Fitting a nanobody to a Nocardia asteroides carrier domain

A leucine on one helix of this target, a carrier domain-containing protein from Nocardia asteroides, sits where all three binding loops of the starting nanobody meet. Around it lie more hydrophobic side chains and an acidic loop. Every structure and outcome here is a model's prediction, and nothing was measured.

Target sequence: MTHAELVSKLVEILGEVTEGAVPPNVDTTGPQSIRALKLTSVKLLAFMVEVEDVLGIEWDDDMAPDTTASFEALAGYIYRQQQEAGAR

Starting nanobody, numbered sequentially along the chain: DVQLVESGGGLVQPGGSLRLSCAYSGSSVRVYIVDWYRQAPGKERELVAGIPLQSWFPADSTNYADSVKGRFTISRDSAKNTVYLQMNSLKPEDTAVYYCNAMTIRRIGEYYYWGQGTQVTVSS

Modelled complex:
Amino acid sequence: MTHAELVSKLVEILGEVTEGAVPPNVDTTGPQSIRALKLTSVKLLAFMVEVEDVLGIEWDDDMAPDTTASFEALAGYIYRQQQEAGAR
Amino acid sequence: DVQLVESGGGLVQPGGSLRLSCAYSGSSVRVYIVDWYRQAPGKERELVAGIPLQSWFPADSTNYADSVKGRFTISRDSAKNTVYLQMNSLKPEDTAVYYCNAMTIRRIGEYYYWGQGTQVTVSS
């Protein structure tokens, strides 16, 4: 998937996990686009677990907190993993 | 299954300090959140503090009950599979059995595991 497609997919999943509280037209720009939503820890956990399930990935044990600060950072992490998996 | 072992409880004077430890272990089930609860005699069990264990949680993802905020600090050491509760400025009202609680996620939902508890007594 492209980076832009990943951002769109992340917004879709977050909308489902938050039962519509995060709308499909949420602002996905900037370094704090997820953190600014002030998700509870439970909602963030549910989102991250669902992303793993939908995309068939596993988060690294040492993944940095800033990776979950924005849609762009998280999509970038996933995009890089997909490129590395393809190369191997 | 997850097993939890609390330690570090004891008798302390008001104004004193204790550090509780919660060692968690188990098979391949991933522990996502560890909470400390406490239960005083005749009272309901109450949340004291909680910490998510995944590195990707924001640094401010810890939470505290209002009654302990500023006095208690929850922390983790992932290399030791241990969560700590540093308790400072202890008051008689903090007297309780302290339990750690682990949340896991399985295919069909959230599962919770409890330790046996450790007694904390604050008395002059």

That leucine is the target's Leu45, contacted by the binder's Tyr32 in CDR1, Trp56 and Phe57 in CDR2, and Ile105 in CDR3. Each candidate makes changes to the best binder so far, called the parent, and is compared with it.

Q: The binder's Ile108, in CDR3, has no stable contact with the target. What does I108R do?

A: Predicted affinity is about the same, so the parent stays. Arginine finds no partner either, which probably explains why the added charge matters so little.

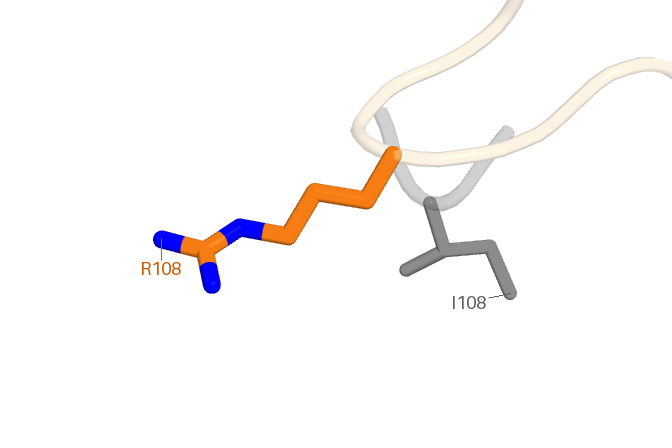
I108R, with the old binder overlaid on the new pose, the old side chain gray and the new orange; target residues, blue in close-ups, are too distant to appear. Only one of the repeated predictions is pictured each time, with dashes for its possible hydrogen bonds; the discussion ignores those that don't recur across predictions.

Q: The binder's Phe57 rests against the target's Ser41, Leu44 and Leu45. How does F57L fare?

A: It is predicted to diminish binding and is dropped. The model cannot place this binder with confidence, so there are no contacts to interpret. Leucine is hydrophobic too, but may have the wrong shape.

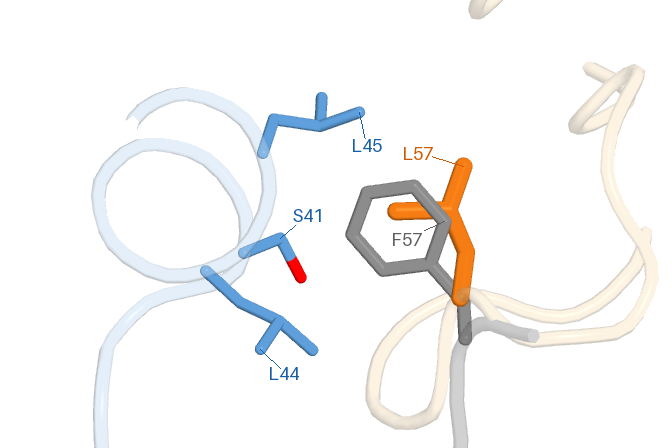
F57L beside the target's Ser41, Leu44 and Leu45.

Q: And F57M, replacing the same ring against the target's Ser41, Leu44 and Leu45?

A: Computed binding goes up, and this becomes the parent. Methionine keeps all three contacts, and its flexible, unbranched chain may settle better against the helix. The binder's Met103 and Glu110 now reach the target's Val42, while binder Ser55 loses its packing on target Asp62 and binder Trp56 leaves target Leu44.

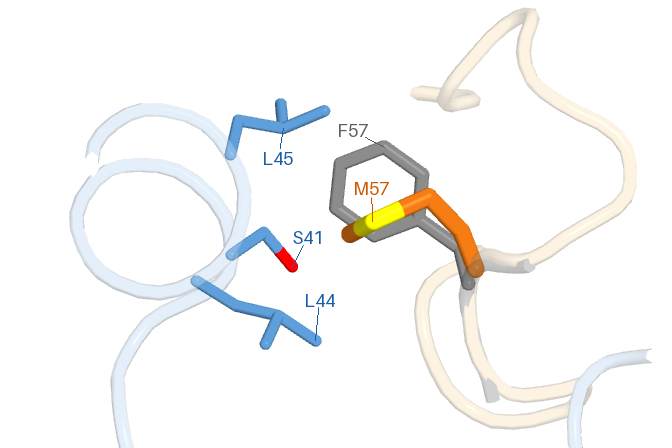
F57M beside the target's Ser41, Leu44 and Leu45.

Q: The binder's Ile108 still lacks a partner. What does I108R do alongside Met57?

A: The predicted effect is neutral, and the change is not kept. Arginine again makes no lasting contact.

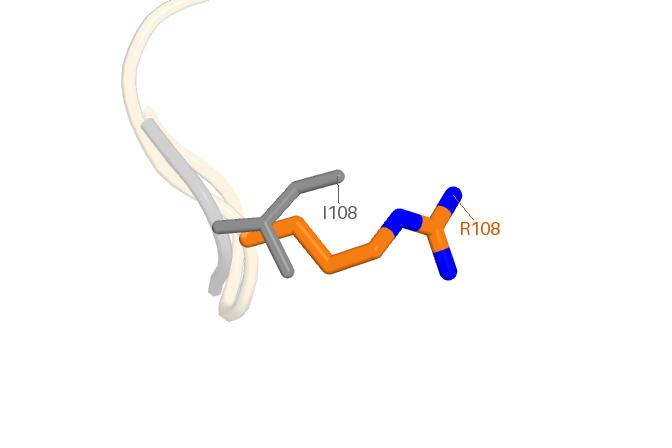
I108R, with no target residue near enough to draw.

Q: The binder's Tyr32 lies on the target's Leu45 and Val49, and its Glu110 on Val42. Its Ser55 hydrogen-bonds to the backbone of target Asp61 and Met63. What follows from Y32W/S55K/E110Y?

A: Predicted affinity is much lower, and the parent stands. Trp32 and Tyr110 keep their predecessors' partners, but Lys55 loses the hydrogen bonds and only grazes target Asp61 and Pro65. Binder Pro58 leaves target Arg35, and binder Ser61 gains a backbone hydrogen bond to target Ser41. The binder may have shifted, though no single change can be blamed.

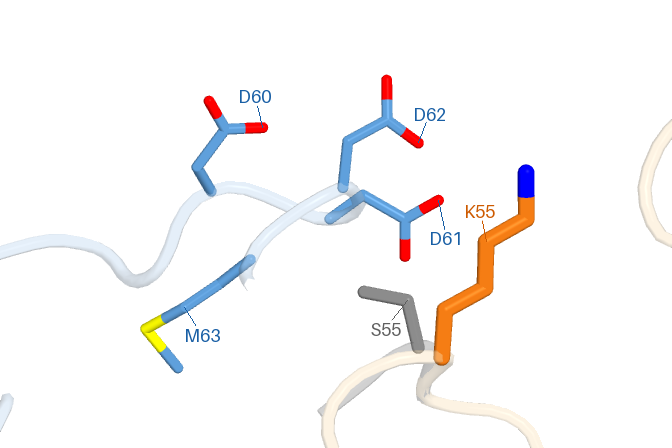
S55K beside the target's Asp60, Asp61, Asp62 and Met63.

Q: In this parent, Arg30 forms a salt bridge with the target's Glu58, having paired with Glu52 at the start. In CDR3, Met103 touches target Val42, and Ile105 meets target Leu45 and Val49. How does R30K/M103L/I105F compare?

A: It is superior by the score, and all three changes carry forward. Lys30 has no steady partner, Leu103 stays on Val42, and Phe105 covers target Ala46 as well as Leu45 and Val49. A broader ring on a hydrophobic surface is a plausible cause, but the credit cannot be divided. The salt bridge appears dispensable.

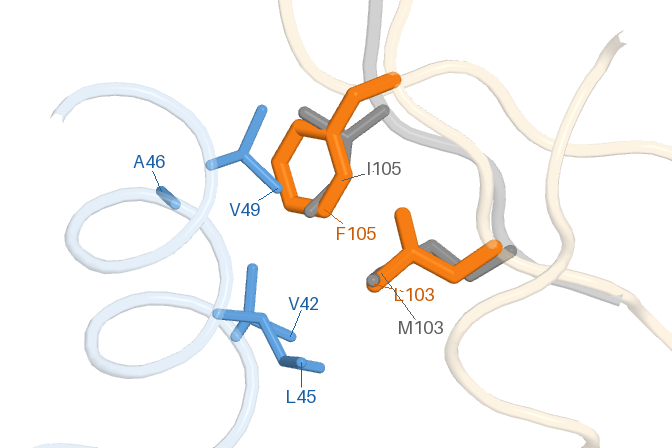
I105F and M103L beside the target's Val42, Leu45, Ala46 and Val49.

Q: With CDR3 altered around it, the binder's Ile108 remains out of contact. What about I108R here?

A: Computed binding holds level, and isoleucine stays. Arginine still engages nothing, suggesting that this position lies outside the interface.

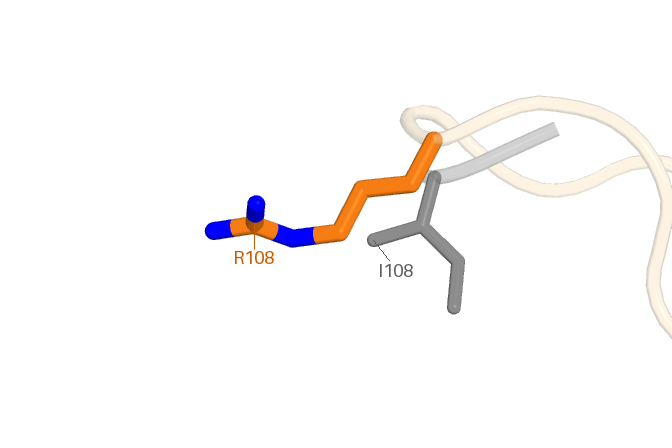
I108R, with the target out of drawing range.

Q: The binder's Ser55 bonds to the backbone of the target's Asp61 and Met63. What happens with S55D?

A: The candidate is about equal by the score and is not adopted. Asp55 gives up the hydrogen bonds and merely brushes target Asp61 and Pro65. Those bonds seem to contribute little, and a negative charge beside the acidic loop carries no evident cost.

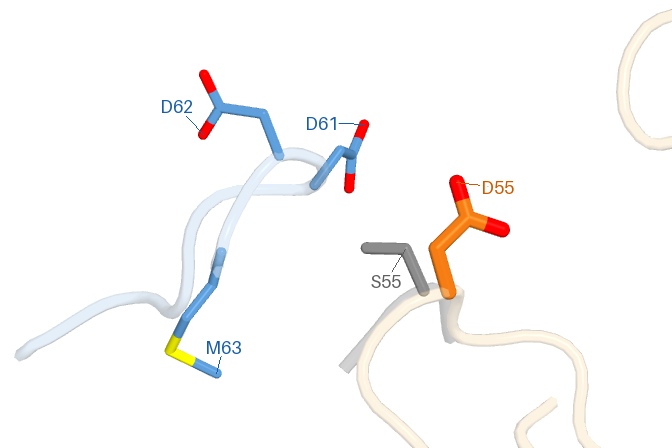
S55D beside the target's Asp61, Asp62 and Met63.

Q: The binder's Met57 nestles against the target's Ser41, Leu44 and Leu45. What is the effect of M57L?

A: The predicted effect is strongly negative, so methionine remains. As before, leucine here yields no trustworthy pose. Its short, forked side chain may fit poorly where a flat ring or a long, pliable chain can lie.

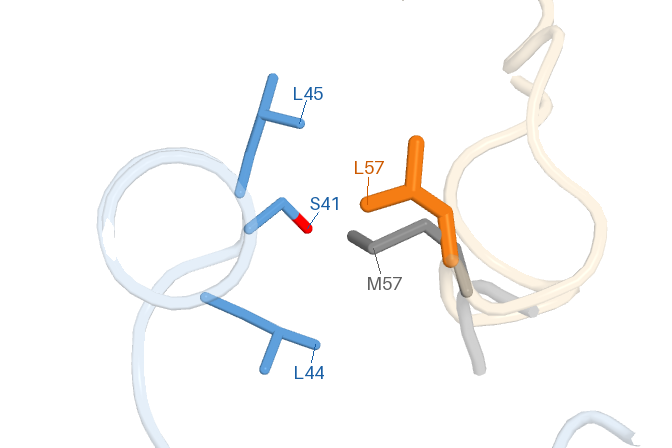
M57L beside the target's Ser41, Leu44 and Leu45.

Q: The binder's Ser55 bonds to the acidic loop, its Thr104 has no regular contact, and its Phe105 covers the target's Leu45, Ala46 and Val49. Where does S55D/T104S/F105I lead?

A: Computed binding goes down, and the candidate is set aside. Asp55 skims target residues 61 to 63 and Pro65, Ser104 has no steady partner, and Ile105 reaches the same three residues as the ring. S55D alone was neutral, so suspicion falls on CDR3. Isoleucine may cover the patch less fully, but T104S or the combination could also be responsible.

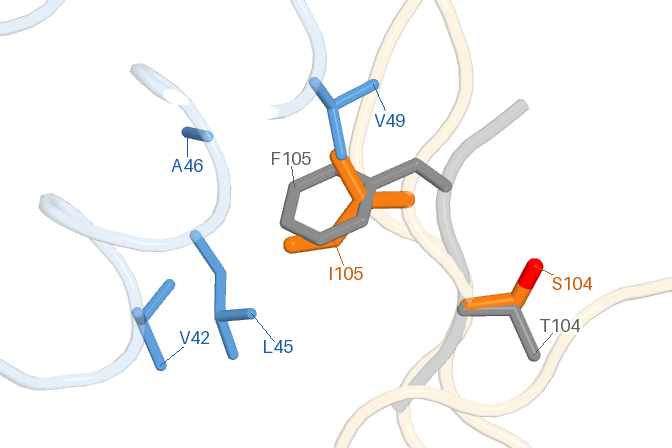
F105I and T104S beside the target's Val42, Leu45, Ala46 and Val49.

Q: The binder's Tyr112, in CDR3, makes only glancing contact with the target's Val42. What does Y112K do?

A: It is predicted to diminish binding sharply and is discarded. Lysine has no stable target contact, and binder Pro58 loses target Arg35. So light a contact hardly explains so large a drop. The ring may instead support the shape of CDR3.

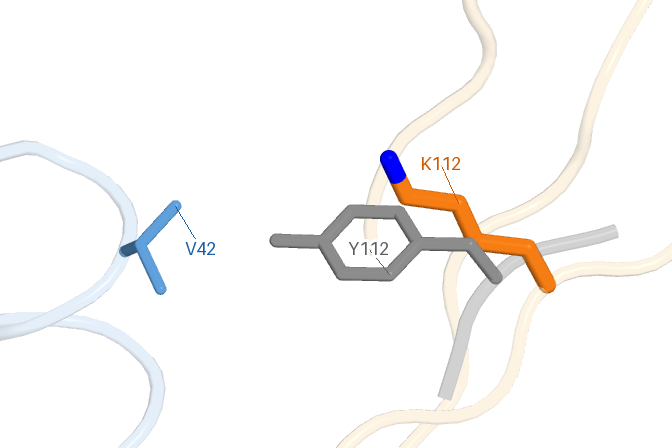
Y112K near the target's Val42.

Q: What if that tyrosine at the edge of the target's Val42 undergoes Y112W?

A: Predicted affinity is essentially unchanged, and tyrosine is retained. Tryptophan grazes Val42 in the same way, consistent with a position that prefers an aromatic ring.

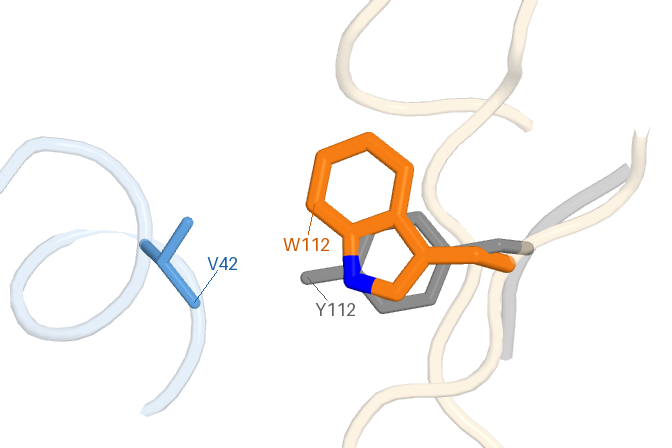
Y112W near the target's Val42.

Q: The binder's Pro58, in CDR2, leans on the target's Arg35 and Leu44. How does P58T turn out?

A: It is far inferior by the score, so proline stays. No reliable pose emerges. Proline restricts the backbone and may hold its neighbours Trp56 and Met57 in place, while threonine is more flexible and more polar.

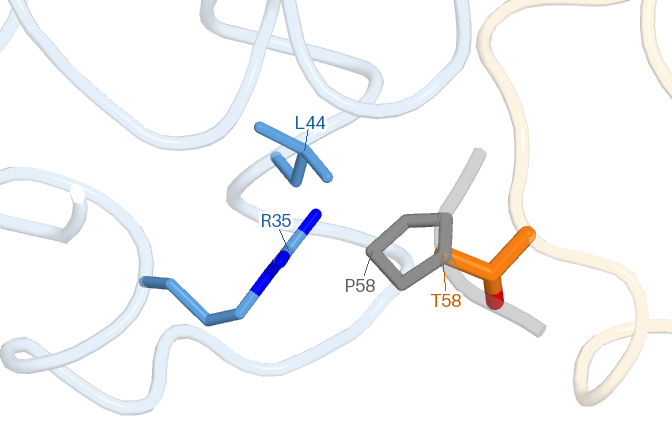
P58T beside the target's Arg35 and Leu44.

Q: Returning to the binder's Ser55 and its bonds to the backbone of target Asp61 and Met63, what comes of S55T?

A: Computed binding scarcely moves, and the parent stands. Threonine also has a hydroxyl and keeps the bond to Asp61, though not to Met63. As with aspartate, this position seems tolerant of small polar residues.

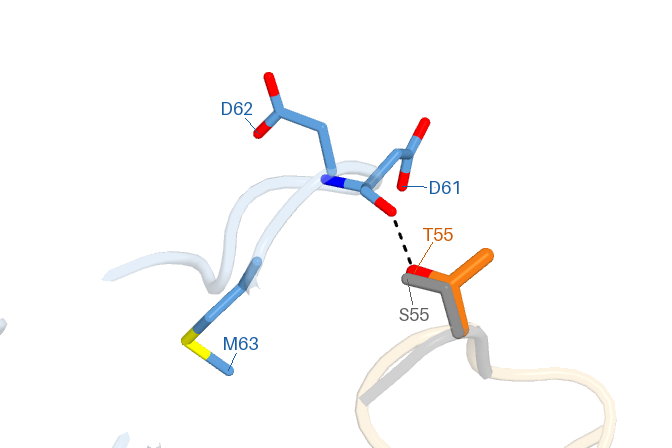
S55T beside the target's Asp61, Asp62 and Met63.

Q: The binder's Ile33, in CDR1, now touches the target's Leu45. What does I33F bring?

A: It is predicted to boost binding and becomes the parent. Phenylalanine keeps Leu45 and extends to target Ser41, a helical turn away. The larger side chain probably fills space that isoleucine left open.

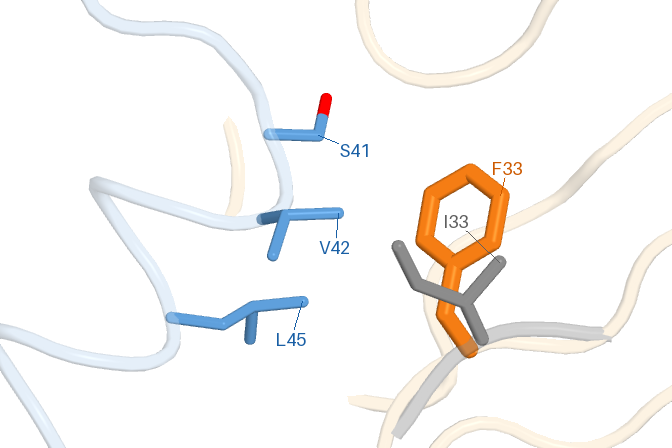
I33F beside the target's Ser41, Val42 and Leu45.

Q: The binder's Trp56 sits among the target's Leu45, Met48, Trp59, Met63 and Thr68, with a backbone hydrogen bond to Thr68. What is the result of W56M?

A: Computed binding goes down steeply, and tryptophan is kept. The model finds no convincing placement for the binder. Methionine is probably too slender to fill the space that the double ring occupies between helix and loop.

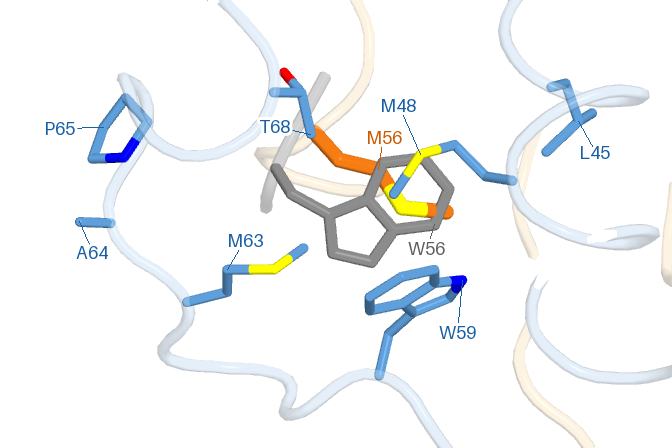
W56M among target residues including Leu45, Met48, Trp59, Met63 and Thr68.

Q: The binder's Phe33 spans the target's Ser41 and Leu45, its Gln54 in CDR2 just brushes Leu45, and its Ile108 is free of contacts. What about F33I/Q54V/I108R?

A: Predicted affinity is lower, and none of the changes is kept. Ile33 loses Ser41, Val54 only skims Leu45, and Arg108 has no partner. Undoing I33F is the likeliest cause, since it helped alone and I108R has been neutral, but Q54V may contribute.

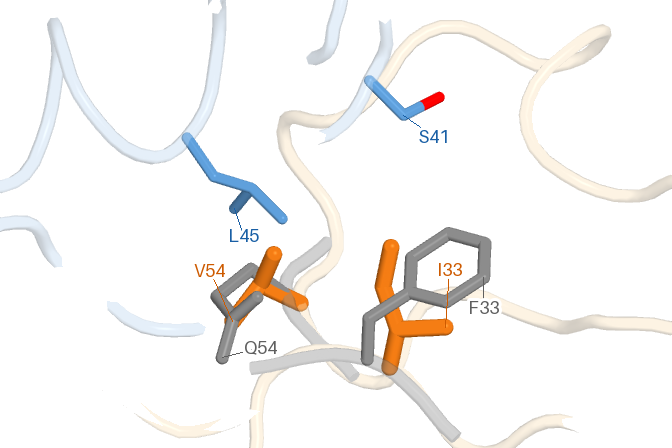
F33I and Q54V beside the target's Ser41 and Leu45.

The best design overall carries R30K/I33F/F57M/M103L/I105F. Its predicted affinity is much higher than that of the start, and its interface is modelled with confidence.

Final sequence: DVQLVESGGGLVQPGGSLRLSCAYSGSSVKVYFVDWYRQAPGKERELVAGIPLQSWMPADSTNYADSVKGRFTISRDSAKNTVYLQMNSLKPEDTAVYYCNALTFRRIGEYYYWGQGTQVTVSS

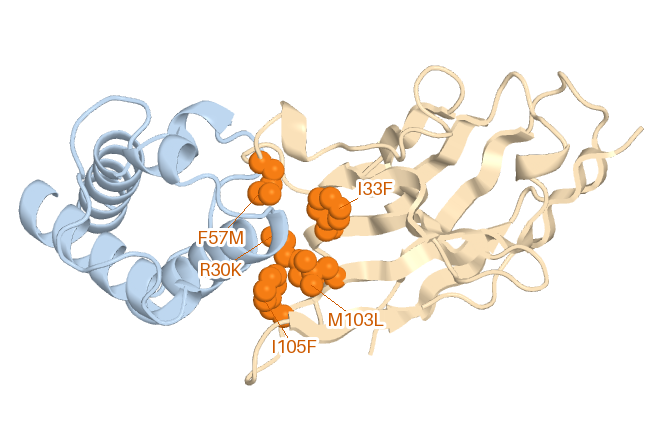
The whole final complex, with the target pale blue, the binder pale orange and the side chains that differ from the start as orange spheres.

The predictions favor a binder that surrounds the target's Leu45 with large hydrophobic side chains. In CDR2, that means tryptophan at 56 reaching toward target Met48, Trp59 and Met63, methionine at 57 along Ser41 and Leu44, and proline at 58 against Arg35. In CDR1, Tyr32 covers target Val49 and phenylalanine at 33 extends to Ser41. In CDR3, phenylalanine at 105 over target Ala46 and Val49 appears preferable, though it was never tested alone, and 112 seems to need an aromatic ring.

Polar contacts look less important: binder position 55 accepts serine, threonine or aspartate, the salt bridge from 30 can go, and arginine at 108 adds nothing. The predictions argue against methionine at 56, leucine at 57, threonine at 58 and lysine at 112, and against Y32W/S55K/E110Y as a group.